Researcher: The target is 6-phosphogluconolactonase from Alphaproteobacteria. Its site consists mostly of loops and a short helical stretch, mixing acidic and hydrophobic side chains.

The target sequence is: MNVVNLISDKLKESINKFGTASLVLPGGSSPIKIFKDLSQIELAWSKVQITLVDDRLVDPQNENSNQKLLSEYFFINKAKNANFFPLSEDLIFNKKFKSPFDVTLIGMGEDGHFASLFPGMIGDKEGYSIDANHKIFKTSPQGNPFLPRITMNLSLIMSSELIILLVKGKAKQNILELAKNDETYPIHYLLKNKHKNFIIEKINE

The starting minibinder, 76 residues long, is: QPRYVSGFTRSLRTEADRAEIARLLKAKDKAGAIAALKRAEAAQGDPKKRRFIRRYIELLEAGVGGQEDDLLYELQ

Here is the predicted structure of the unmutated complex.
């Protein structure tokens, strides 16, 4: 089953069971085709609540905004009626956003980061501990571009019903293999906790 | 003041090492920073802390964008 169908089937199941569904999306170039294809799927998009797993703390019209990326590639076609919730520290208290999240889609960087959990942040128990309270928090400037970020922590991501990790290209696939046994890679902390519904989607160049 | 001390910063044994590496990164002396990190790695007796130093050397050598700025920020 391809990733688009897997996501759409999970959303339909949750709409049928609960009257609503929640979908958490990343930025970056890896998910763009999935966004376009998913936007064409027939489902009750008006019952789907959508947020980001992380974003750069910039104006929503800025070229570095993950929110801008979703406007361009996801909130089109049939999906334009879905309900977007900007990522904010208060989102975890918003009763209108269904929790636990039904699907969380994440990418991985060339340094092994996921969401905005970067190598230099390893040691931050608030970000990286599975036992930390669920949290969305702001970081100092990180990564490329070197900008402040807002991000879900590991424990919140891991509370999702389904997690899909996109790994585009051979270089990132090699990093994923190295990370399995190496605690200096951010993605290691996701992999080691062995989430029951965790799918790795390897995408060719 | 940082709210936590990063694993990178904790892996460096002394304030002098942290200050030297920060100075070299600020000066855009990447090769100097890598050389200082290699000396810090060799002097680090804790295998987990040594692996963290080695990882940052690898990130700098690979030229992954933003790593110099990330490391400098964590050291300050």
């Amino acid at each position: 089953m391809n990733v688009v169908n897997l996501i759409s089937d999970k959303l339909k199941e949750s709409i049928n069971k609960f009257g609503t569904a929640s979908l958490v999306l990343p930025g970056g170039s890896s998910p763009i085709k999935i966004f376009k294809d998913l936007s064409q799927i027939e489902l009750a998009w008006s019952k789907v609540q959508i947020t980001l797993v992380d974003d750069r703390l910039v104006d929503p019209q800025n070229e570095n905004s993950n929110q801008k990326l979703l406007s361009e590639y996801f909130f089109i076609n049939k999906a334009k009626n879905a309900n977007f919730f900007p990522l904010s520290e208060d989102l975890i208290f918003n009763k209108k956003f269904k929790s636990p999240f039904d699907v969380t889609l994440i990418g991985m960087g060339e340094d092994g980061h996921f969401a905005s959990l970067f190598p230099g942040m390893i040691g931050d128990k608030e970000g990286y501990s599975i036992d930390a309270n669920h949290k969305i928090f702001k970081t100092s400037p990180q990564g490329n571009p070197f900008l402040p970020r807002i991000t879900m922590n590991l424990s919140l991501i891991m509370s999702s019903e389904l997690i899909i990790l996109l790994v585009k290209g051979k270089a990132k696939q090699n990093i994923l293999e190295l990370a399995k046994n190496d605690e200096t890679y951010p993605i290691h902390y996701l992999l080691k906790n062995k989430h029951k519904n965790f799918i790795i989607e390897k995408i060719n160049e | 003041q940082p709210r936590y001390v990063s694993g990178f910063t904790r892996s460096l044994r002394t304030e002098a090492d942290r200050a030297e590496i920060a100075r070299l990164l600020k000066a855009k002396d990447k090769a100097g920073a890598i050389a200082a990190l290699k000396r810090a790695e060799a002097a680090q007796g804790d295998p987990k802390k040594r692996r963290f130093i080695r990882r940052y050397i690898e990130l700098l050598e690979a030229g992954v964008g933003g790593q110099e700025d990330d490391l400098l920020y964590e050291l300050q």

Modeller: The binder meets this site through its fourth and fifth helices and its N-terminal segment. All structures and binding effects here are computed estimates, untested by experiment.

Researcher: Binder Gly65, in the loop between those helices, only grazes target Asn144. What does Gly65Thr do to binding?

Modeller: It greatly weakens predicted binding. Threonine rests against Asn144, but binder Leu59 leaves target Pro119, and binder Asp70 approaches the like-charged target Asp111. A branched side chain may distort a loop that glycine fits easily.

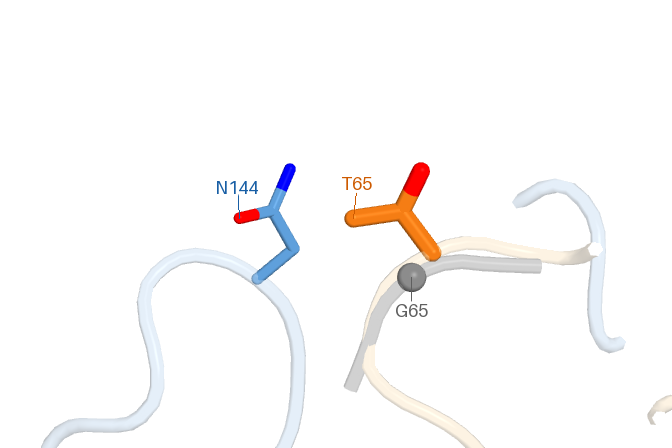
Gly65Thr beside target Asn144, with the old side chain gray, the new one orange and target residues blue. The close-ups each come from a single predicted structure, whose polar contacts are dashed; some don't hold up in repeat predictions, and the text doesn't count them.

Researcher: Binder Glu58, in the fourth helix, has no lasting target contact. Does Glu58Gln weaken or strengthen the association?

Modeller: It weakens it in the model. Glutamine makes no steady contact either, but binder Arg51 switches its salt bridge from target Asp182 to Glu183, and binder Arg55 and Leu59 lose contacts. The glutamate may help position these neighbors.

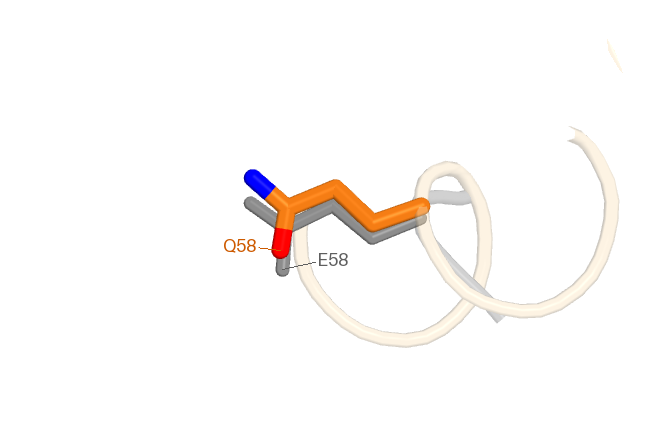
Glu58Gln, with no target residue close enough to draw.

Researcher: Binder loop residue Gly66 brushes target Gly143 and Asn144. What's the binding verdict on Gly66Asn?

Modeller: Favorable: stronger predicted binding, so it enters the parent sequence. Asparagine hydrogen-bonds to the backbone of target Gly143 and lies against that residue and Phe146. Its short amide seems well suited to an exposed loop backbone.

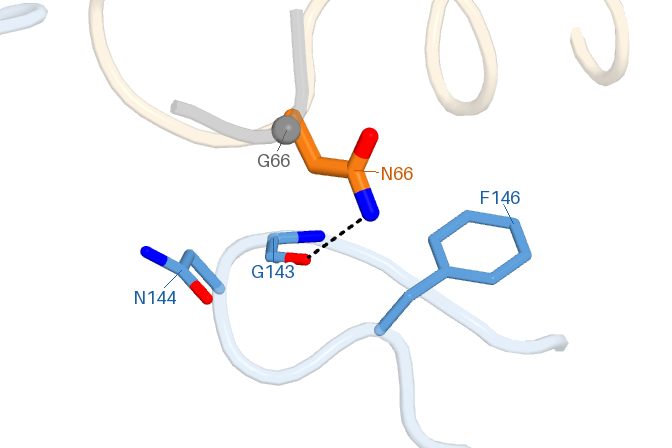
Gly66Asn with target Gly143, Asn144 and Phe146.

Researcher: In this parent sequence, binder Arg3, in the N-terminal loop, forms salt bridges with target Asp124 and Glu126. If Arg3Leu went in, would the complex be more or less stable?

Modeller: Less stable, by prediction. Leucine finds no steady partner, probably because a nonpolar side chain cannot replace the attraction to those acids.

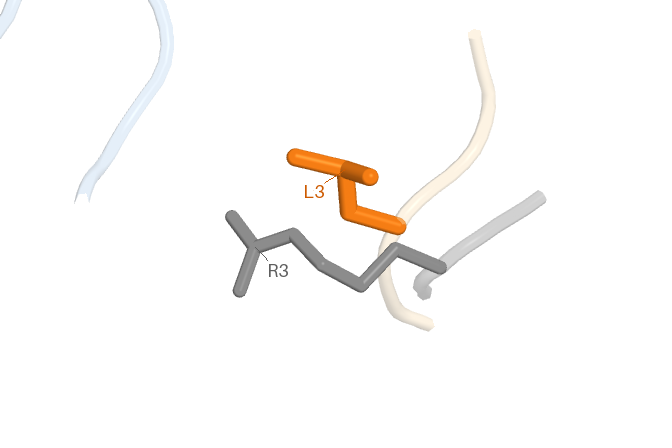
Arg3Leu, with the old binder laid onto the new pose and no target residue near enough to draw.

Researcher: Binder Gly65 still just skims target Asn144. What does Gly65Ala do to binding?

Modeller: It is expected to weaken it. Alanine contacts Asn144, but hydrogen bonds from binder Gln67 to target Asp111 and from binder Glu74 to target Gln142 disappear. In this parent sequence, even a methyl group may nudge the neighboring helix.

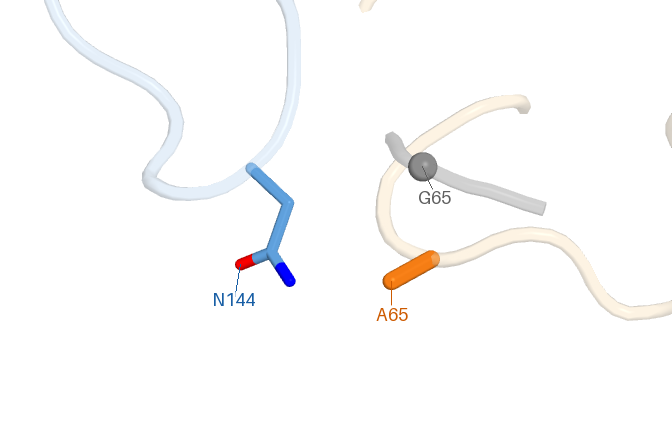
Gly65Ala with target Asn144.

Researcher: Arg3Glu reverses the binder charge that pairs with target Asp124 and Glu126. Does it weaken or strengthen the association?

Modeller: It weakens the modelled association. Glutamate holds no target contact and would presumably be repelled by those acids. Together with the leucine design, this suggests that positive charge matters here.

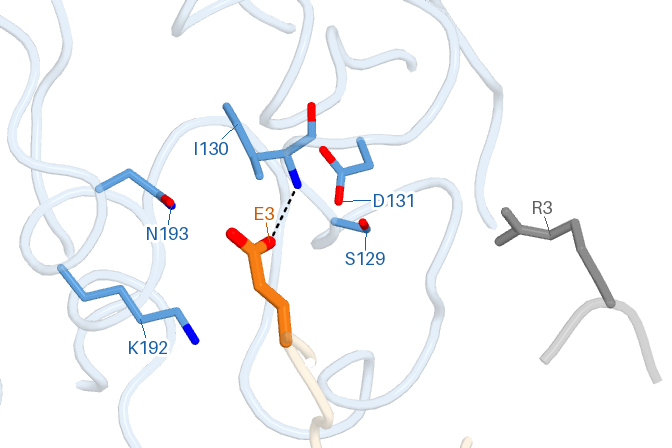
Arg3Glu, with the old binder laid onto the new pose, and target Ser129, Ile130, Asp131, Lys192 and Asn193.

Researcher: Binder Thr14 sits in a loop without a regular target partner. What's the verdict on Thr14Ser?

Modeller: Indifferent: no real predicted change, so the parent sequence stays. Serine also stays off the target. The contacts lost elsewhere are the same ones lost in both Arg3 designs, which points to Arg3's own salt bridges as the cause of those setbacks.

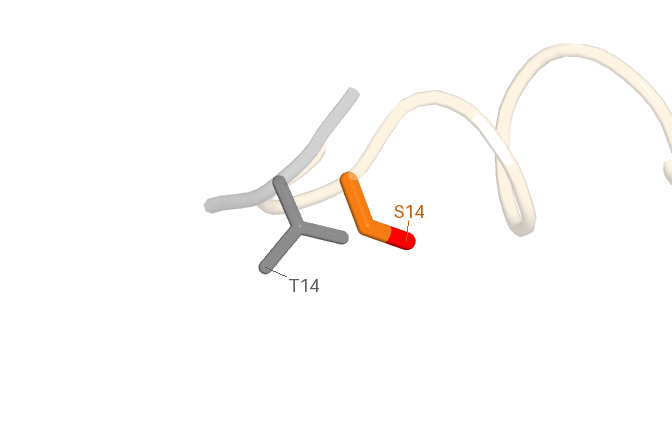
Thr14Ser, with no target residue within drawing range.

Researcher: Binder Gln67, in the fifth helix, hydrogen-bonds to target Asp111. With Gln67Ile, would the complex be more or less stable?

Modeller: Less stable, as computed. Isoleucine makes no lasting contact. Its side chain cannot donate a hydrogen bond, which likely makes it a poor neighbor for aspartate.

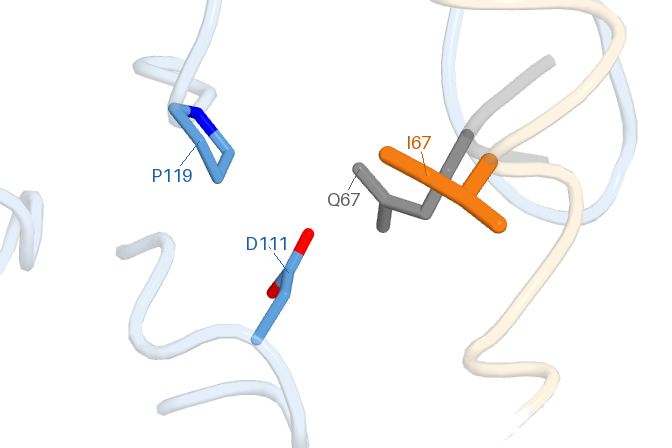
Gln67Ile with target Asp111 and Pro119.

Researcher: Binder Tyr56, in the fourth helix, leans on target Pro119 and hydrogen-bonds to its backbone. What does Tyr56Arg do to binding?

Modeller: It greatly strengthens predicted binding and joins Gly66Asn in the parent sequence. Yet arginine only grazes target Pro119 and Gly120, and binder Gln67 and Glu74 lose their hydrogen bonds, so the contacts don't explain the gain. Longer-range attraction to the acidic site is one possibility.

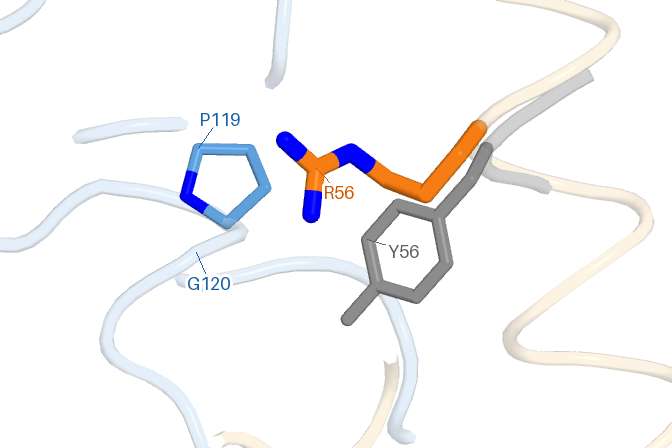
Tyr56Arg with target Pro119 and Gly120.

Researcher: Binder loop residue Val64 lies against target Glu110 and Asp111. Does Val64Lys weaken or strengthen the association?

Modeller: It is predicted to weaken it. Lysine forms a salt bridge with Glu110 but gives up Asp111. That bridge may not repay the cost of restraining and partly desolvating a long, charged side chain.

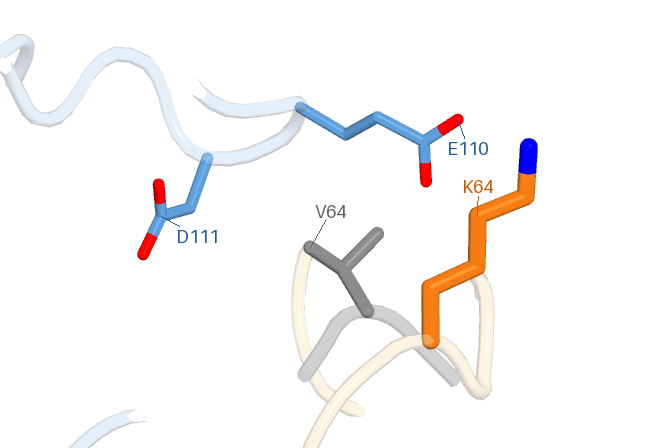
Val64Lys with target Glu110 and Asp111.

Researcher: Binder Tyr4, in the N-terminal loop, rests on target Met121 and Asp124. What's the verdict on Tyr4Met?

Modeller: Indifferent: modelled binding hardly changes, and tyrosine stays. Methionine has no steady contact, while binder Tyr73 gains one with target Phe146. Either the Tyr4 ring contributes little or that gain compensates.

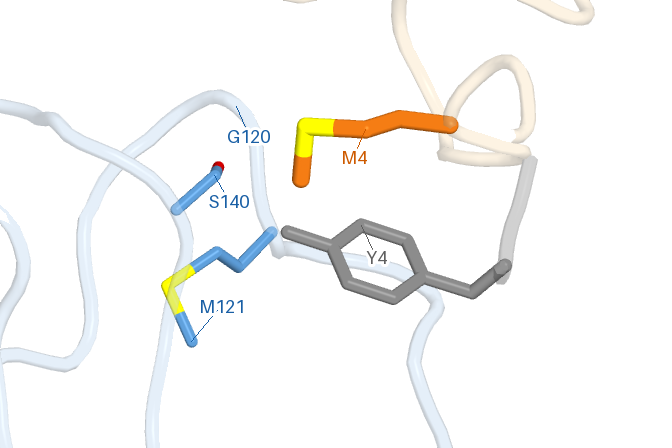
Tyr4Met, with the old binder laid onto the new pose, and target Gly120, Met121 and Ser140.

Researcher: Binder Gly65 remains in glancing contact with target Asn144. If Gly65Ala went in now, alongside Arg56, would the complex be more or less stable?

Modeller: About equally stable in the model, so glycine is retained. Alanine again meets Asn144. The hydrogen bonds it disrupts in the earlier design are already absent from this parent sequence, perhaps leaving less to lose.

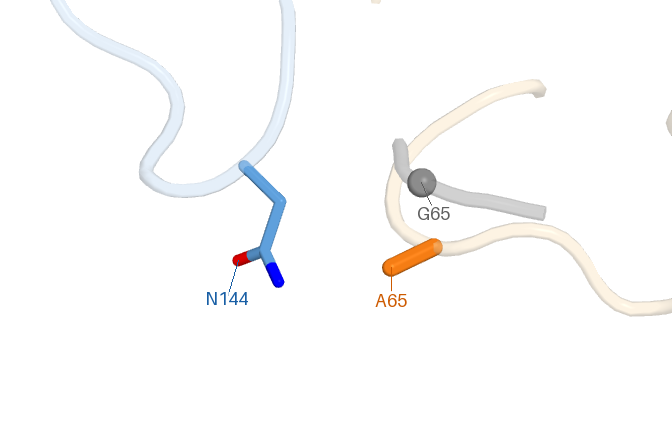
Gly65Ala in the Arg56 binder, with target Asn144.

Researcher: Binder Phe52, in the fourth helix, nestles against target Ile122, Glu183 and Thr184. What does Phe52Leu do to binding?

Modeller: It weakens computed binding. Leucine still reaches Ile122 and Thr184, but the binder shifts, and the backbone hydrogen bond between binder Gly7 and target Ile122 is lost. The larger, flat ring probably helps seat the binder.

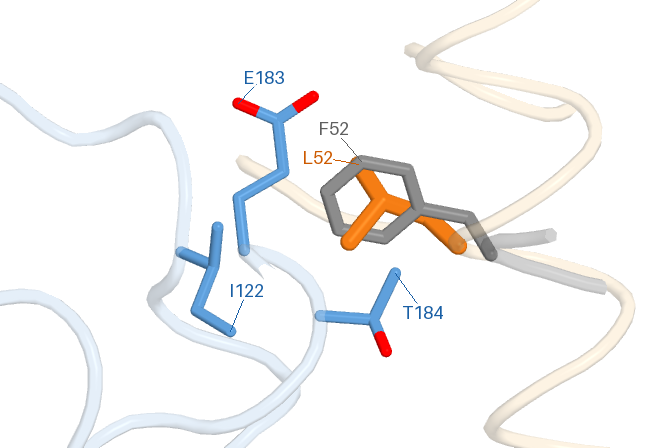
Phe52Leu with target Ile122, Glu183 and Thr184.

Researcher: Binder Glu74, in the fifth helix, sits against target Gly120. Does Glu74Ser weaken or strengthen the association?

Modeller: It sharply weakens the predicted association. Serine still touches Gly120 and nothing else changes at the interface, so the contacts offer no explanation. Glutamate may support the binder's own structure, since it favors helices more than serine does.

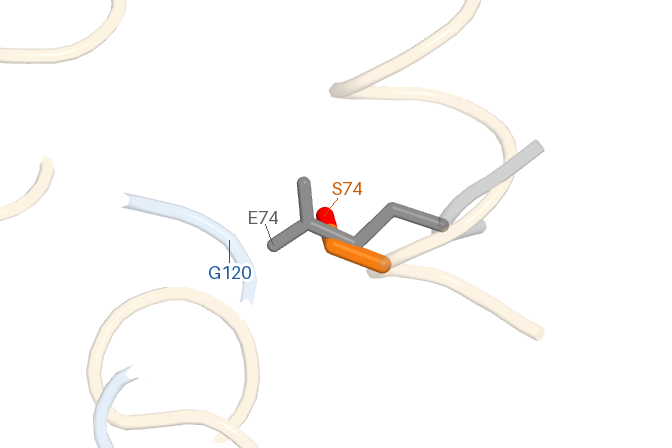
Glu74Ser with target Gly120.

Researcher: Binder Arg55, in the fourth helix, lies along target Thr184 and Tyr185 and hydrogen-bonds to the latter. What's the verdict on Arg55Met?

Modeller: Indifferent: no real change in expected binding, and arginine stays. Methionine loses the hydrogen bond but touches both residues and adds target Pro119. A long side chain that packs well may matter more than charge here.

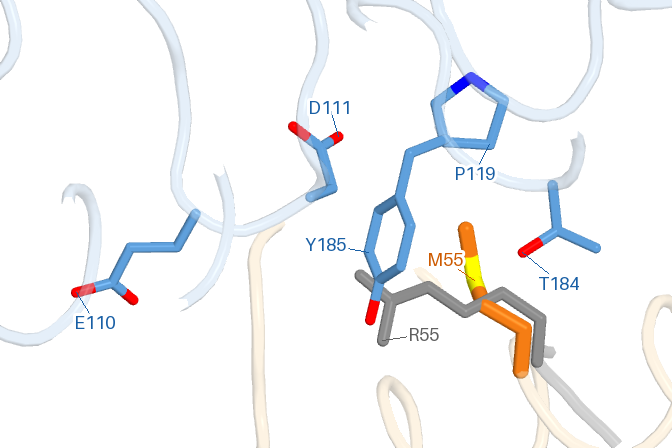
Arg55Met with target Glu110, Asp111, Pro119, Thr184 and Tyr185.

Researcher: Binder Gly7, in the first helix, shares a backbone hydrogen bond with target Ile122. With Gly7Ala, would the complex be more or less stable?

Modeller: More stable, by prediction, and the mutation is kept. Alanine preserves the bond and also packs against Ile122. Its methyl group probably adds hydrophobic contact and may steady the helix.

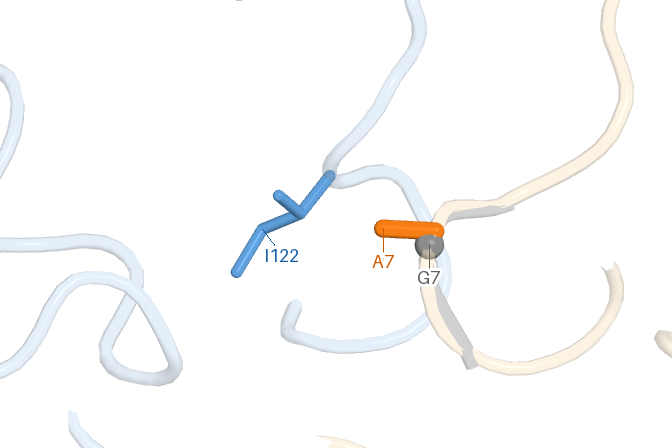
Gly7Ala with target Ile122.

Researcher: Which design comes out best overall?

Modeller: Gly7Ala+Tyr56Arg+Gly66Asn, which is predicted to bind far better than the start and has a confidently modelled interface.

Its sequence is: QPRYVSAFTRSLRTEADRAEIARLLKAKDKAGAIAALKRAEAAQGDPKKRRFIRRRIELLEAGVGNQEDDLLYELQ

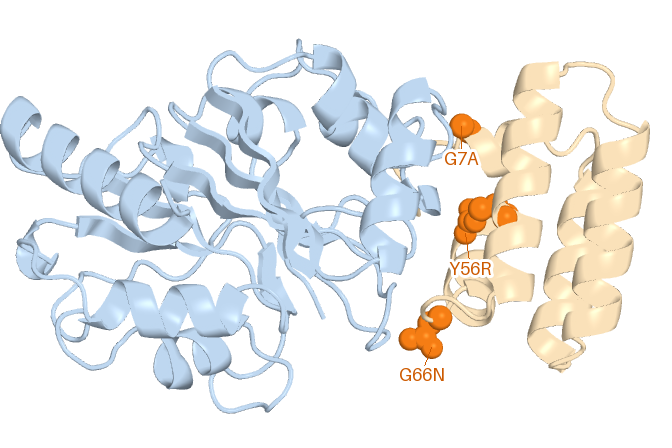
The whole final complex, with the target pale blue, the binder pale orange and the side chains that differ from the start as orange spheres.

Researcher: What does this target want from a binder?

Modeller: The predictions favor positive charge in particular places: binder Arg3 beside target Asp124 and Glu126, and arginine over tyrosine at binder position 56, for reasons that remain uncertain. Around target Ile122 they favor hydrophobic packing from the binder's small Ala7 and aromatic Phe52. The target loop from Ser140 to Phe146 suits a backbone-bonding amide at binder position 66, accompanied by binder Asp69, Asp70 and Tyr73, whose separate contributions are untested. Binder positions 4 and 55 both tolerate methionine.

The predictions argue against removing or reversing the charge at binder position 3, shrinking Phe52 to leucine, or putting isoleucine at 67. Valine fares better than lysine at 64 despite the nearby acids, and glycine is safest at 65, where tolerance of alanine depends on the surrounding sequence. They also favor keeping binder Glu58 and especially Glu74, which appear to matter even though they make little or no contact with the target.